The target is the pilus assembly protein PilZ from Gammaproteobacteria.

Target sequence: MSVPGFYSLVLEDADSLSAAWLPFLEPGGLFVATRRDHFPGEEVVLLLQLPDGEKRSVAGSIAWISAEDLSGQPPGAGVALDGEEGQALAETIRRIVREAPSPAEALLARF

Starting nanobody, numbered sequentially along the chain: QVQLQESGGGLVQAGGSLRLSCAASGTIDDDDIMGWYRQAPGKQREWVAGILLSGLTSYADFVKGRFTISRDNAKNTVFLQMNSLKPEDTAVYYCNRIDAWTGKPIGPWGKGTQVTVSS

Folding the sequences together gives this model.
Amino acid sequence: MSVPGFYSLVLEDADSLSAAWLPFLEPGGLFVATRRDHFPGEEVVLLLQLPDGEKRSVAGSIAWISAEDLSGQPPGAGVALDGEEGQALAETIRRIVREAPSPAEALLARF
Amino acid sequence: QVQLQESGGGLVQAGGSLRLSCAASGTIDDDDIMGWYRQAPGKQREWVAGILLSGLTSYADFVKGRFTISRDNAKNTVFLQMNSLKPEDTAVYYCNRIDAWTGKPIGPWGKGTQVTVSS
Repeated sequence: MSVPGFYSLVLEDADSLSAAWLPFLEPGGLFVATRRDHFPGEEVVLLLQLPDGEKRSVAGSIAWISAEDLSGQPPGAGVALDGEEGQALAETIRRIVREAPSPAEALLARF
Repeated sequence: QVQLQESGGGLVQAGGSLRLSCAASGTIDDDDIMGWYRQAPGKQREWVAGILLSGLTSYADFVKGRFTISRDNAKNTVFLQMNSLKPEDTAVYYCNRIDAWTGKPIGPWGKGTQVTVSS
């Protein structure tokens, strides 16, 4: 059972974080897969587990709603991060995505 | 195990106000959503509002700014301030702990506190 207005995301690694990350929103945003009805501007709360295991909670606002596409990808909503915690979280996410090792860098670290 | 006790219900005229309390007798995890639900006779229990330890909140659409959830961490208590009450708000109000990651209630439902709004 989900709790209305609260969303939990486990972002296991930089790839899953990057896939959910919406850099074009101010100060950034996250995509949430959901079939719940929402409207743009609606306030929600995100609970996140970041790749390092750190848990964060942040206020967000629905920026848009997307329907299930032709490939069967689930419907969802783009959530813009809000407030001082939203700013801090966006800075953290940008760092994680930028600092993730490339395949070449990961291979070199083994030597 | 955490025990929750609802209080503050009563009879009030339409347009009036009540403040409900949910006192906890144990440690609440940072990930717990402390939530208020209500159940009118013959209806299913429905979500009203929730709050995290961080202070972040969410409300059901029917609240429309009439209710405010808050918490006092020092007293381990969550409050529901209910203003502009309507007869359709008549119900038994329950609090519970919800695990944010599973979306499931953590403990059993209490007896609740009756709110009756006369027209």

All structures and binding outcomes here are computed, and none has been tested by experiment.

## Round 1: I33R/T57S/G103T

The I33R/T57S/G103T mutation compromises predicted affinity relative to the starting design, the first baseline. No reliable pose emerges. Binder I33 in CDR1 rests against target V3 and F6, while the other two positions only graze the target. A charged arginine plausibly suits that nonpolar patch poorly, though the swap is not tested alone.

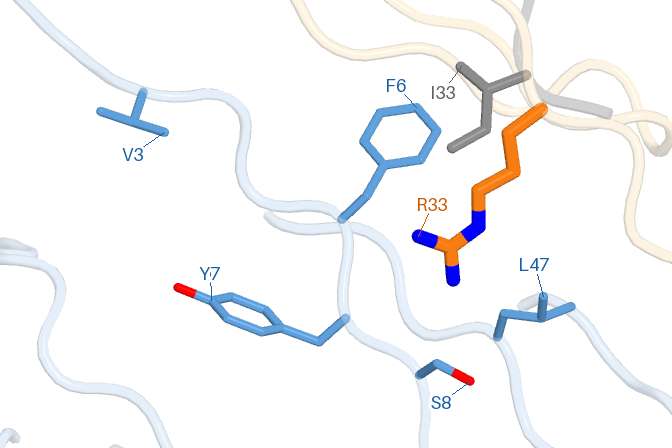
I33R near target V3 and F6, with the old side chain gray, the new one orange and target residues blue. In every panel, a dashed line is a polar contact in that particular model; only those that persist from model to model count as bonds in the text.

## Round 2: L52S/A100G

With L52S/A100G, modelled binding weakens, and the pose becomes uncertain. Binder L52 in CDR2 lies against target F6 and L47. A100 in CDR3 also meets L47, and its backbone hydrogen-bonds to target S8. Both swaps remove nonpolar carbon, probably leaving L47 less well covered.

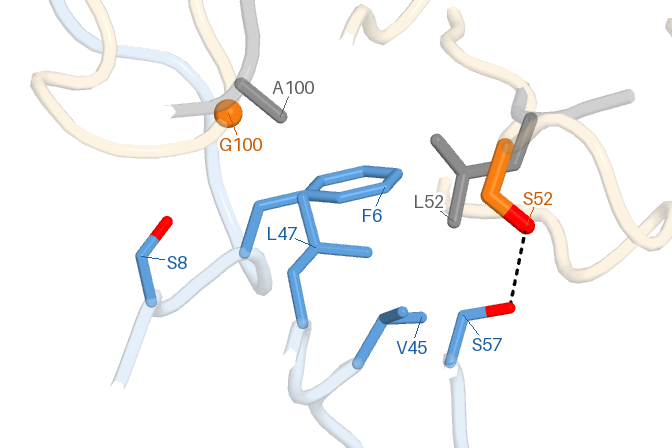
L52S and A100G with target F6, S8 and L47.

## Round 3: L56I/W101Q/G103H

L56I/W101Q/G103H in the binder is expected to lower affinity, and the complex cannot be modelled with confidence. In the baseline, binder L56 in CDR2 contacts target V45, S57 and V58, while W101 in CDR3 spans target S8, V10, L47, L48, Q49 and K55. Losing the broad indole ring is a likely cost, but either accompanying swap could contribute.

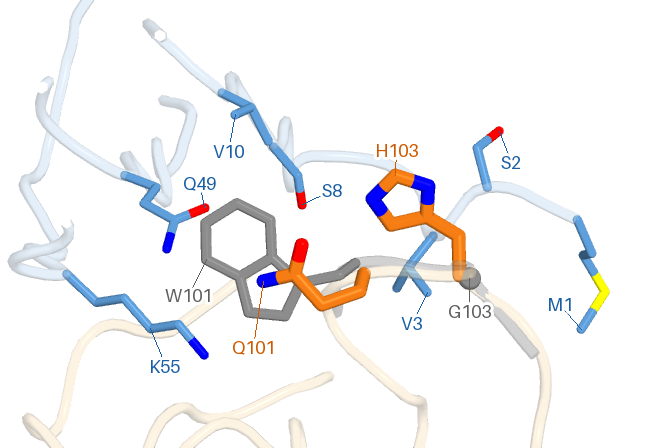
W101Q and G103H laid onto the baseline pose, near target V3, S8, Q49 and K55.

## Round 4: L52F/S58D/T102D

The L52F/S58D/T102D form of the binder is predicted to grip the target less tightly, with no dependable pose. Phenylalanine may crowd the space binder L52 fills beside target F6 and L47. The aspartates add negative charge where CDR2 S58 meets target G5 and F6, and where CDR3 T102 brushes target M1.

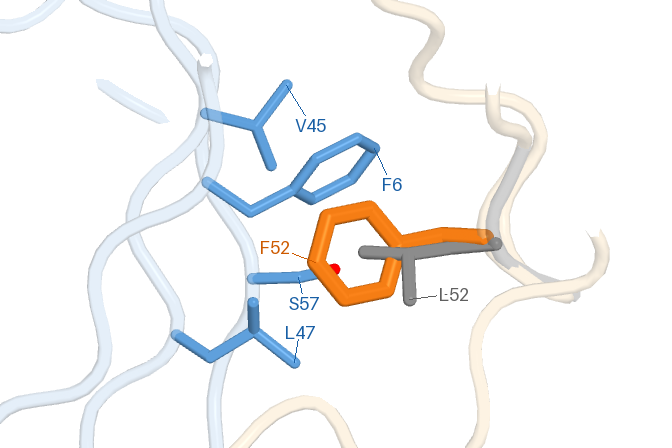
L52F laid onto the baseline pose, beside target F6 and L47.

## Round 5: W101Q/P105M

The W101Q/P105M mutation reduces predicted affinity and leaves the binder's placement unresolved. Binder P105 in CDR3 has no consistent target contact, so suspicion again falls on removing the tryptophan from the target strands around L47. An effect of the proline on loop shape cannot be excluded.

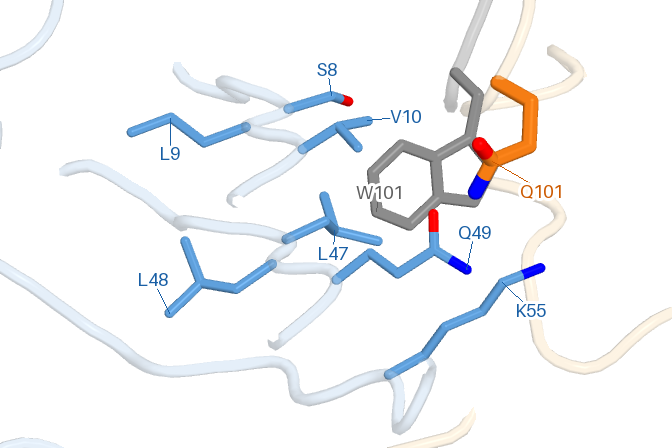
W101Q laid onto the baseline pose, among target S8, V10, L47, Q49 and K55.

## Round 6: S54H/A100T

With S54H/A100T, computed binding weakens, again without a trustworthy pose. Binder S54 in CDR2 hydrogen-bonds to target S57, and histidine may be too large to reproduce that geometry. Threonine introduces a branched side chain where binder A100 sits close to target S8 and L47.

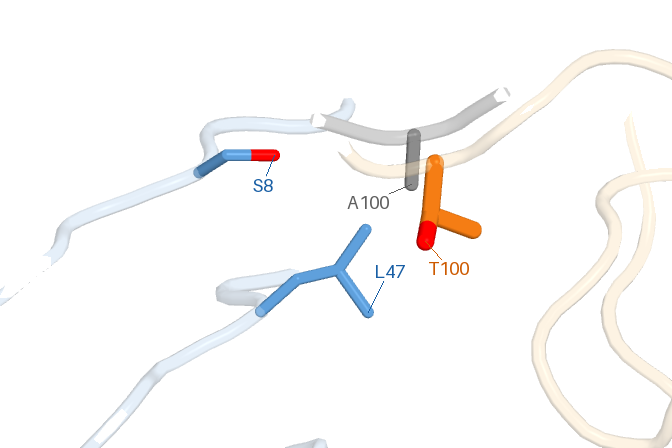
A100T beside target S8 and L47.

## Round 7: L56F/P105R

L56F/P105R in the binder is expected to lower affinity. A rigid ring replaces the leucine lying over target V45, S57 and V58, and a positive charge enters CDR3 away from the interface. Without a well-defined pose, the cause remains open.

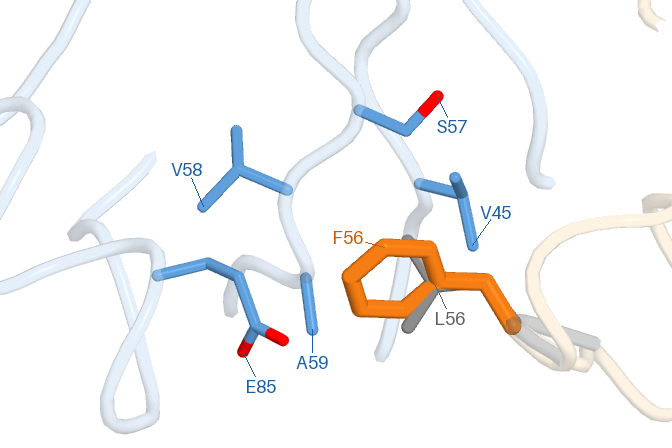
L56F near target V45, S57 and V58.

## Round 8: S54D/S58N

The S54D/S58N form is predicted to grip the target more tightly and becomes the baseline. Binder D54 retains the hydrogen bond to target S57. N58 still contacts target G5 and F6 and adds a hydrogen bond to the backbone of target E43. The longer reach of its amide offers a reasonable explanation, although D54 may share the credit.

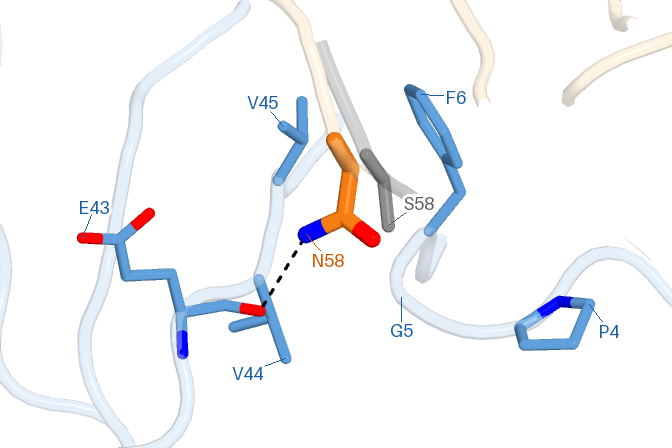
S58N with target G5, F6 and E43.

## Round 9: L52Y/A100I

The L52Y/A100I mutation severely compromises predicted affinity, and no credible pose is found. Both swaps enlarge binder side chains that already touch target L47. The added bulk may force the surfaces apart and disturb the backbone hydrogen bond from position 100 to target S8.

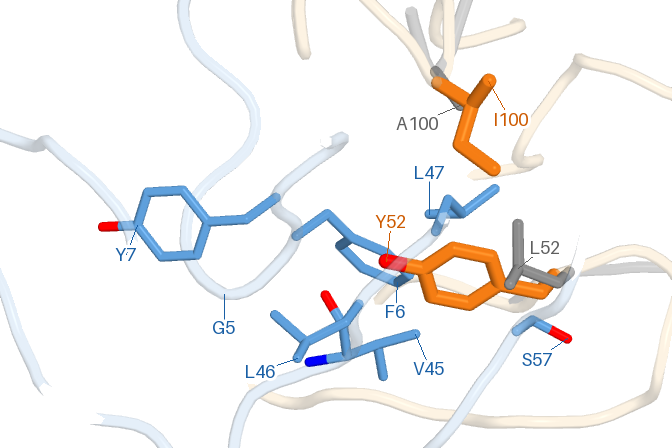
L52Y and A100I laid onto the baseline pose, near target F6 and L47.

## Round 10: G50F/L52W

With G50F/L52W, modelled binding weakens sharply, and the binder finds no clear placement. Binder G50 in CDR2 only skims target F6, which L52 already covers. Two large aromatic side chains probably overfill the space around that ring.

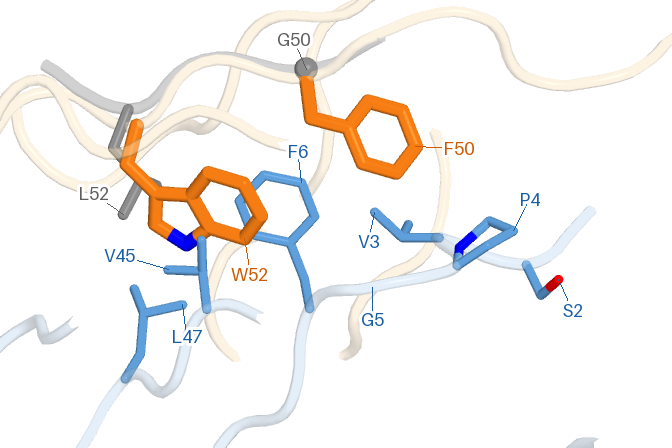
G50F and L52W laid onto the baseline pose, near target V3, F6 and L47.

## Round 11: L56F/G103H

L56F/G103H in the binder is expected to lower affinity. F56 keeps the leucine's contacts and extends to target A59 and E85. H103 leans on target V3 and hydrogen-bonds to target S8, and binder framework Y37 gains a hydrogen bond to the target S2 backbone. Binder A100, however, loses contact with target L47. That loss may matter, but the contacts do not clearly explain the decline.

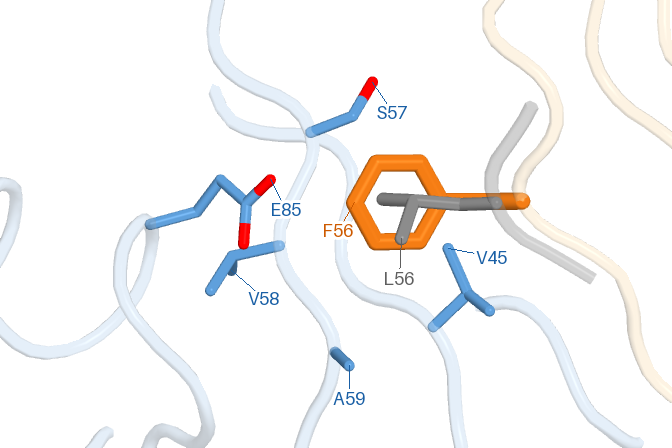
L56F with target V45, S57, V58, A59 and E85.

## Round 12: I33G/G103S

The I33G/G103S form is predicted to grip the target far less tightly, and its pose is unreliable. Glycine removes the binder side chain that meets target V3 and F6, likely leaving a gap. The serine is a smaller change, at a position only lightly touching target M1 and V3.

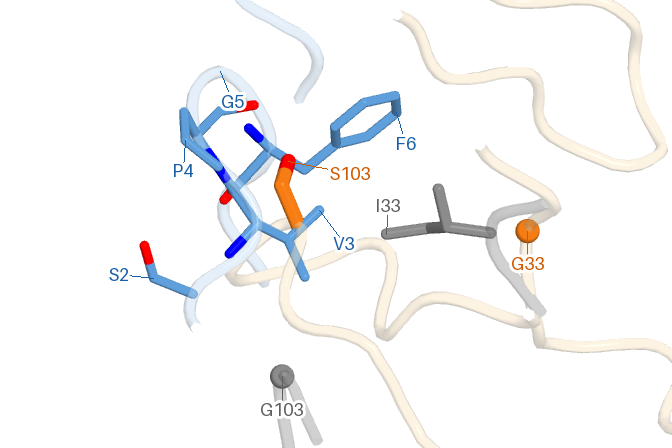
I33G and G103S laid onto the baseline pose, near target S2, V3 and F6.

## Round 13: G103D/P105I

The G103D/P105I mutation boosts predicted affinity and is carried forward. Binder D103 turns a glancing contact into a hydrogen bond with the target V3 backbone and a salt bridge with target R36, while N58 loses its packing against target G5. The carboxylate may help secure the target's N-terminal loop. I105 makes no lasting contact, but replacing proline could help by reshaping CDR3.

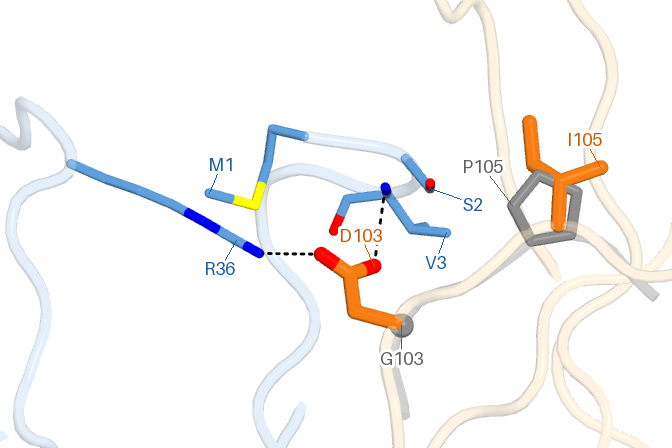
G103D and P105I with target M1, S2, V3 and R36.

## Round 14: L52I/D54F

With L52I/D54F, computed binding weakens greatly. Binder I52 preserves the contacts with target F6 and L47, and Y37 picks up target M1. F54 cannot form the side-chain hydrogen bond to target S57 and finds no stable contact in its place. Losing that bond is the most evident liability, though isoleucine's branching may also cost something.

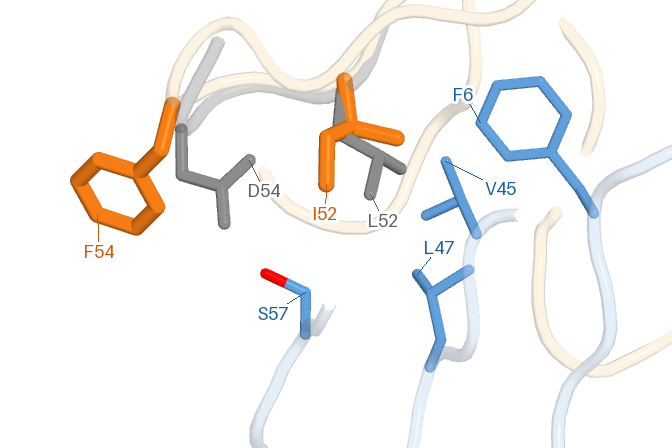
L52I and D54F near target F6, L47 and S57.

## Round 15: T57S/D103L

T57S/D103L in the binder is expected to leave affinity roughly intact, and the baseline is kept. Binder position 57 remains marginal to target F6 and V45. L103 trades the hydrogen bond and salt bridge for faint contacts around the target's N-terminus and R36, while binder Y37 gains target M1. The aspartate's polar contacts therefore appear replaceable in this setting.

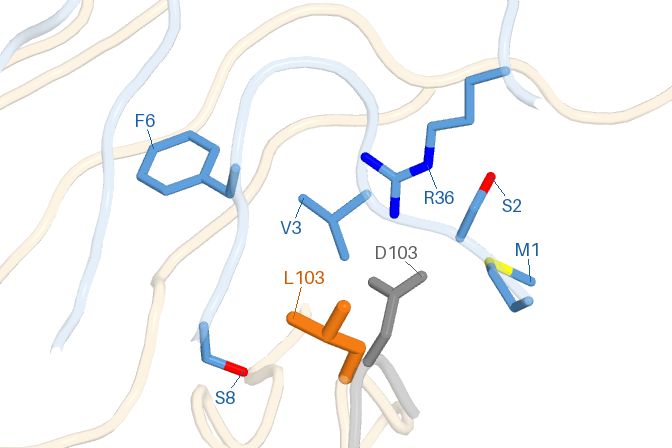
D103L near target M1, V3, F6, S8 and R36.

## Round 16: D32Y/L53A/I106T

The D32Y/L53A/I106T form is predicted to grip the target more tightly and becomes the baseline. None of these positions, one in each CDR, holds a steady target contact before or after. Elsewhere, binder D30 gains a salt bridge with target K55, and W101 loses contact with target V10. The benefit is presumably indirect, perhaps through a shift in CDR1.

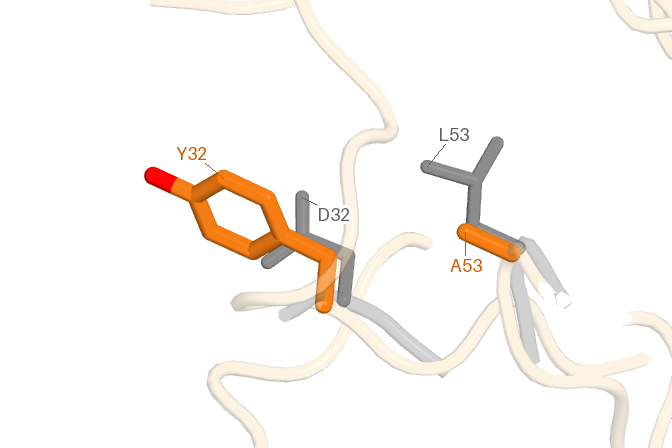
D32Y and L53A, with no target residue close enough to be drawn.

## Round 17: D54T/N58S/D103N

The D54T/N58S/D103N mutation compromises predicted affinity. Binder T54 still hydrogen-bonds to target S57, but S58 lacks the bonds that N58 makes to the target G5 and E43 backbones in this baseline. N103 keeps only slight contact where D103 now hydrogen-bonds to target S2 and V3. The salt bridge from binder D30 to target K55 also disappears. These polar losses together plausibly account for the drop.

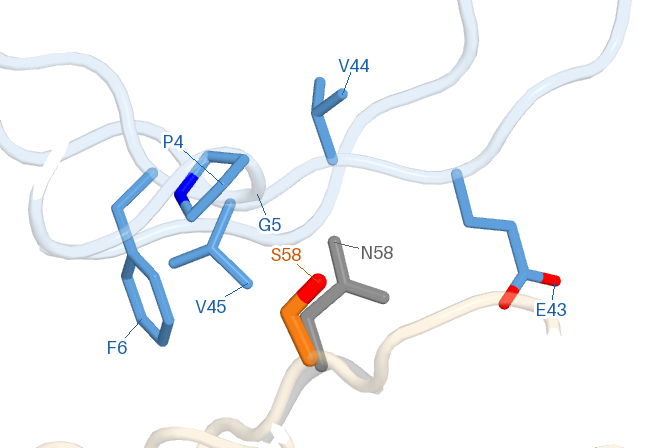
N58S with target G5, F6 and E43.

## Final design and interface preferences

The best design is the round 16 baseline, D32Y/L53A/S54D/S58N/G103D/P105I/I106T relative to the start. Its predicted binding is far better than the starting design's, and its interface is modelled with confidence.

Final sequence: QVQLQESGGGLVQAGGSLRLSCAASGTIDDDYIMGWYRQAPGKQREWVAGILADGLTNYADFVKGRFTISRDNAKNTVFLQMNSLKPEDTAVYYCNRIDAWTDKITGPWGKGTQVTVSS

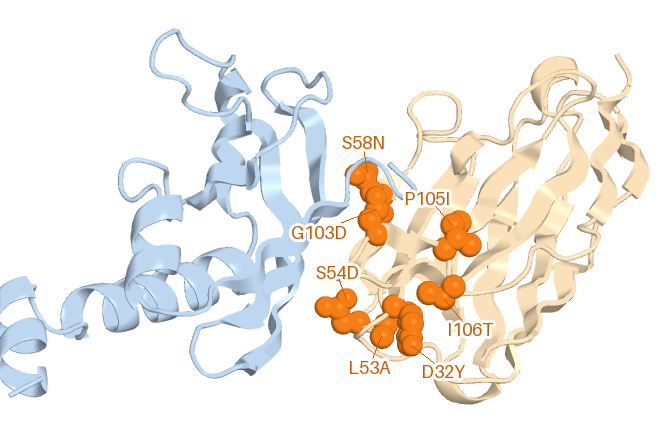
The final complex, with the target pale blue, the binder pale orange and side chains that differ from the start as orange spheres.

Because every round combines swaps, preferences at single positions are inferences. The predictions favor a closely fitted nonpolar core. Binder I33, W47 and I98 cover target V3, with I33, W47 and L52 meeting target F6. L52 and the broad ring of W101 cover target L47, and L56 lies over target V45 and V58. Alanine suits position 100, whose backbone bonds to target S8.

Around this core, the predictions favor a compact hydrogen-bonding side chain at binder position 54 for target S57, asparagine at 58 for the target backbone at G5 and E43, and acidic residues at 30 and 31 for target K55. Aspartate at 103 engages the target's N-terminal backbone, although a leucine variant fares about as well.

The predictions disfavor shrinking or charging binder I33, replacing W101 with glutamine, resizing L52 or A100, and placing aromatic rings at binder positions 50, 54 or 56.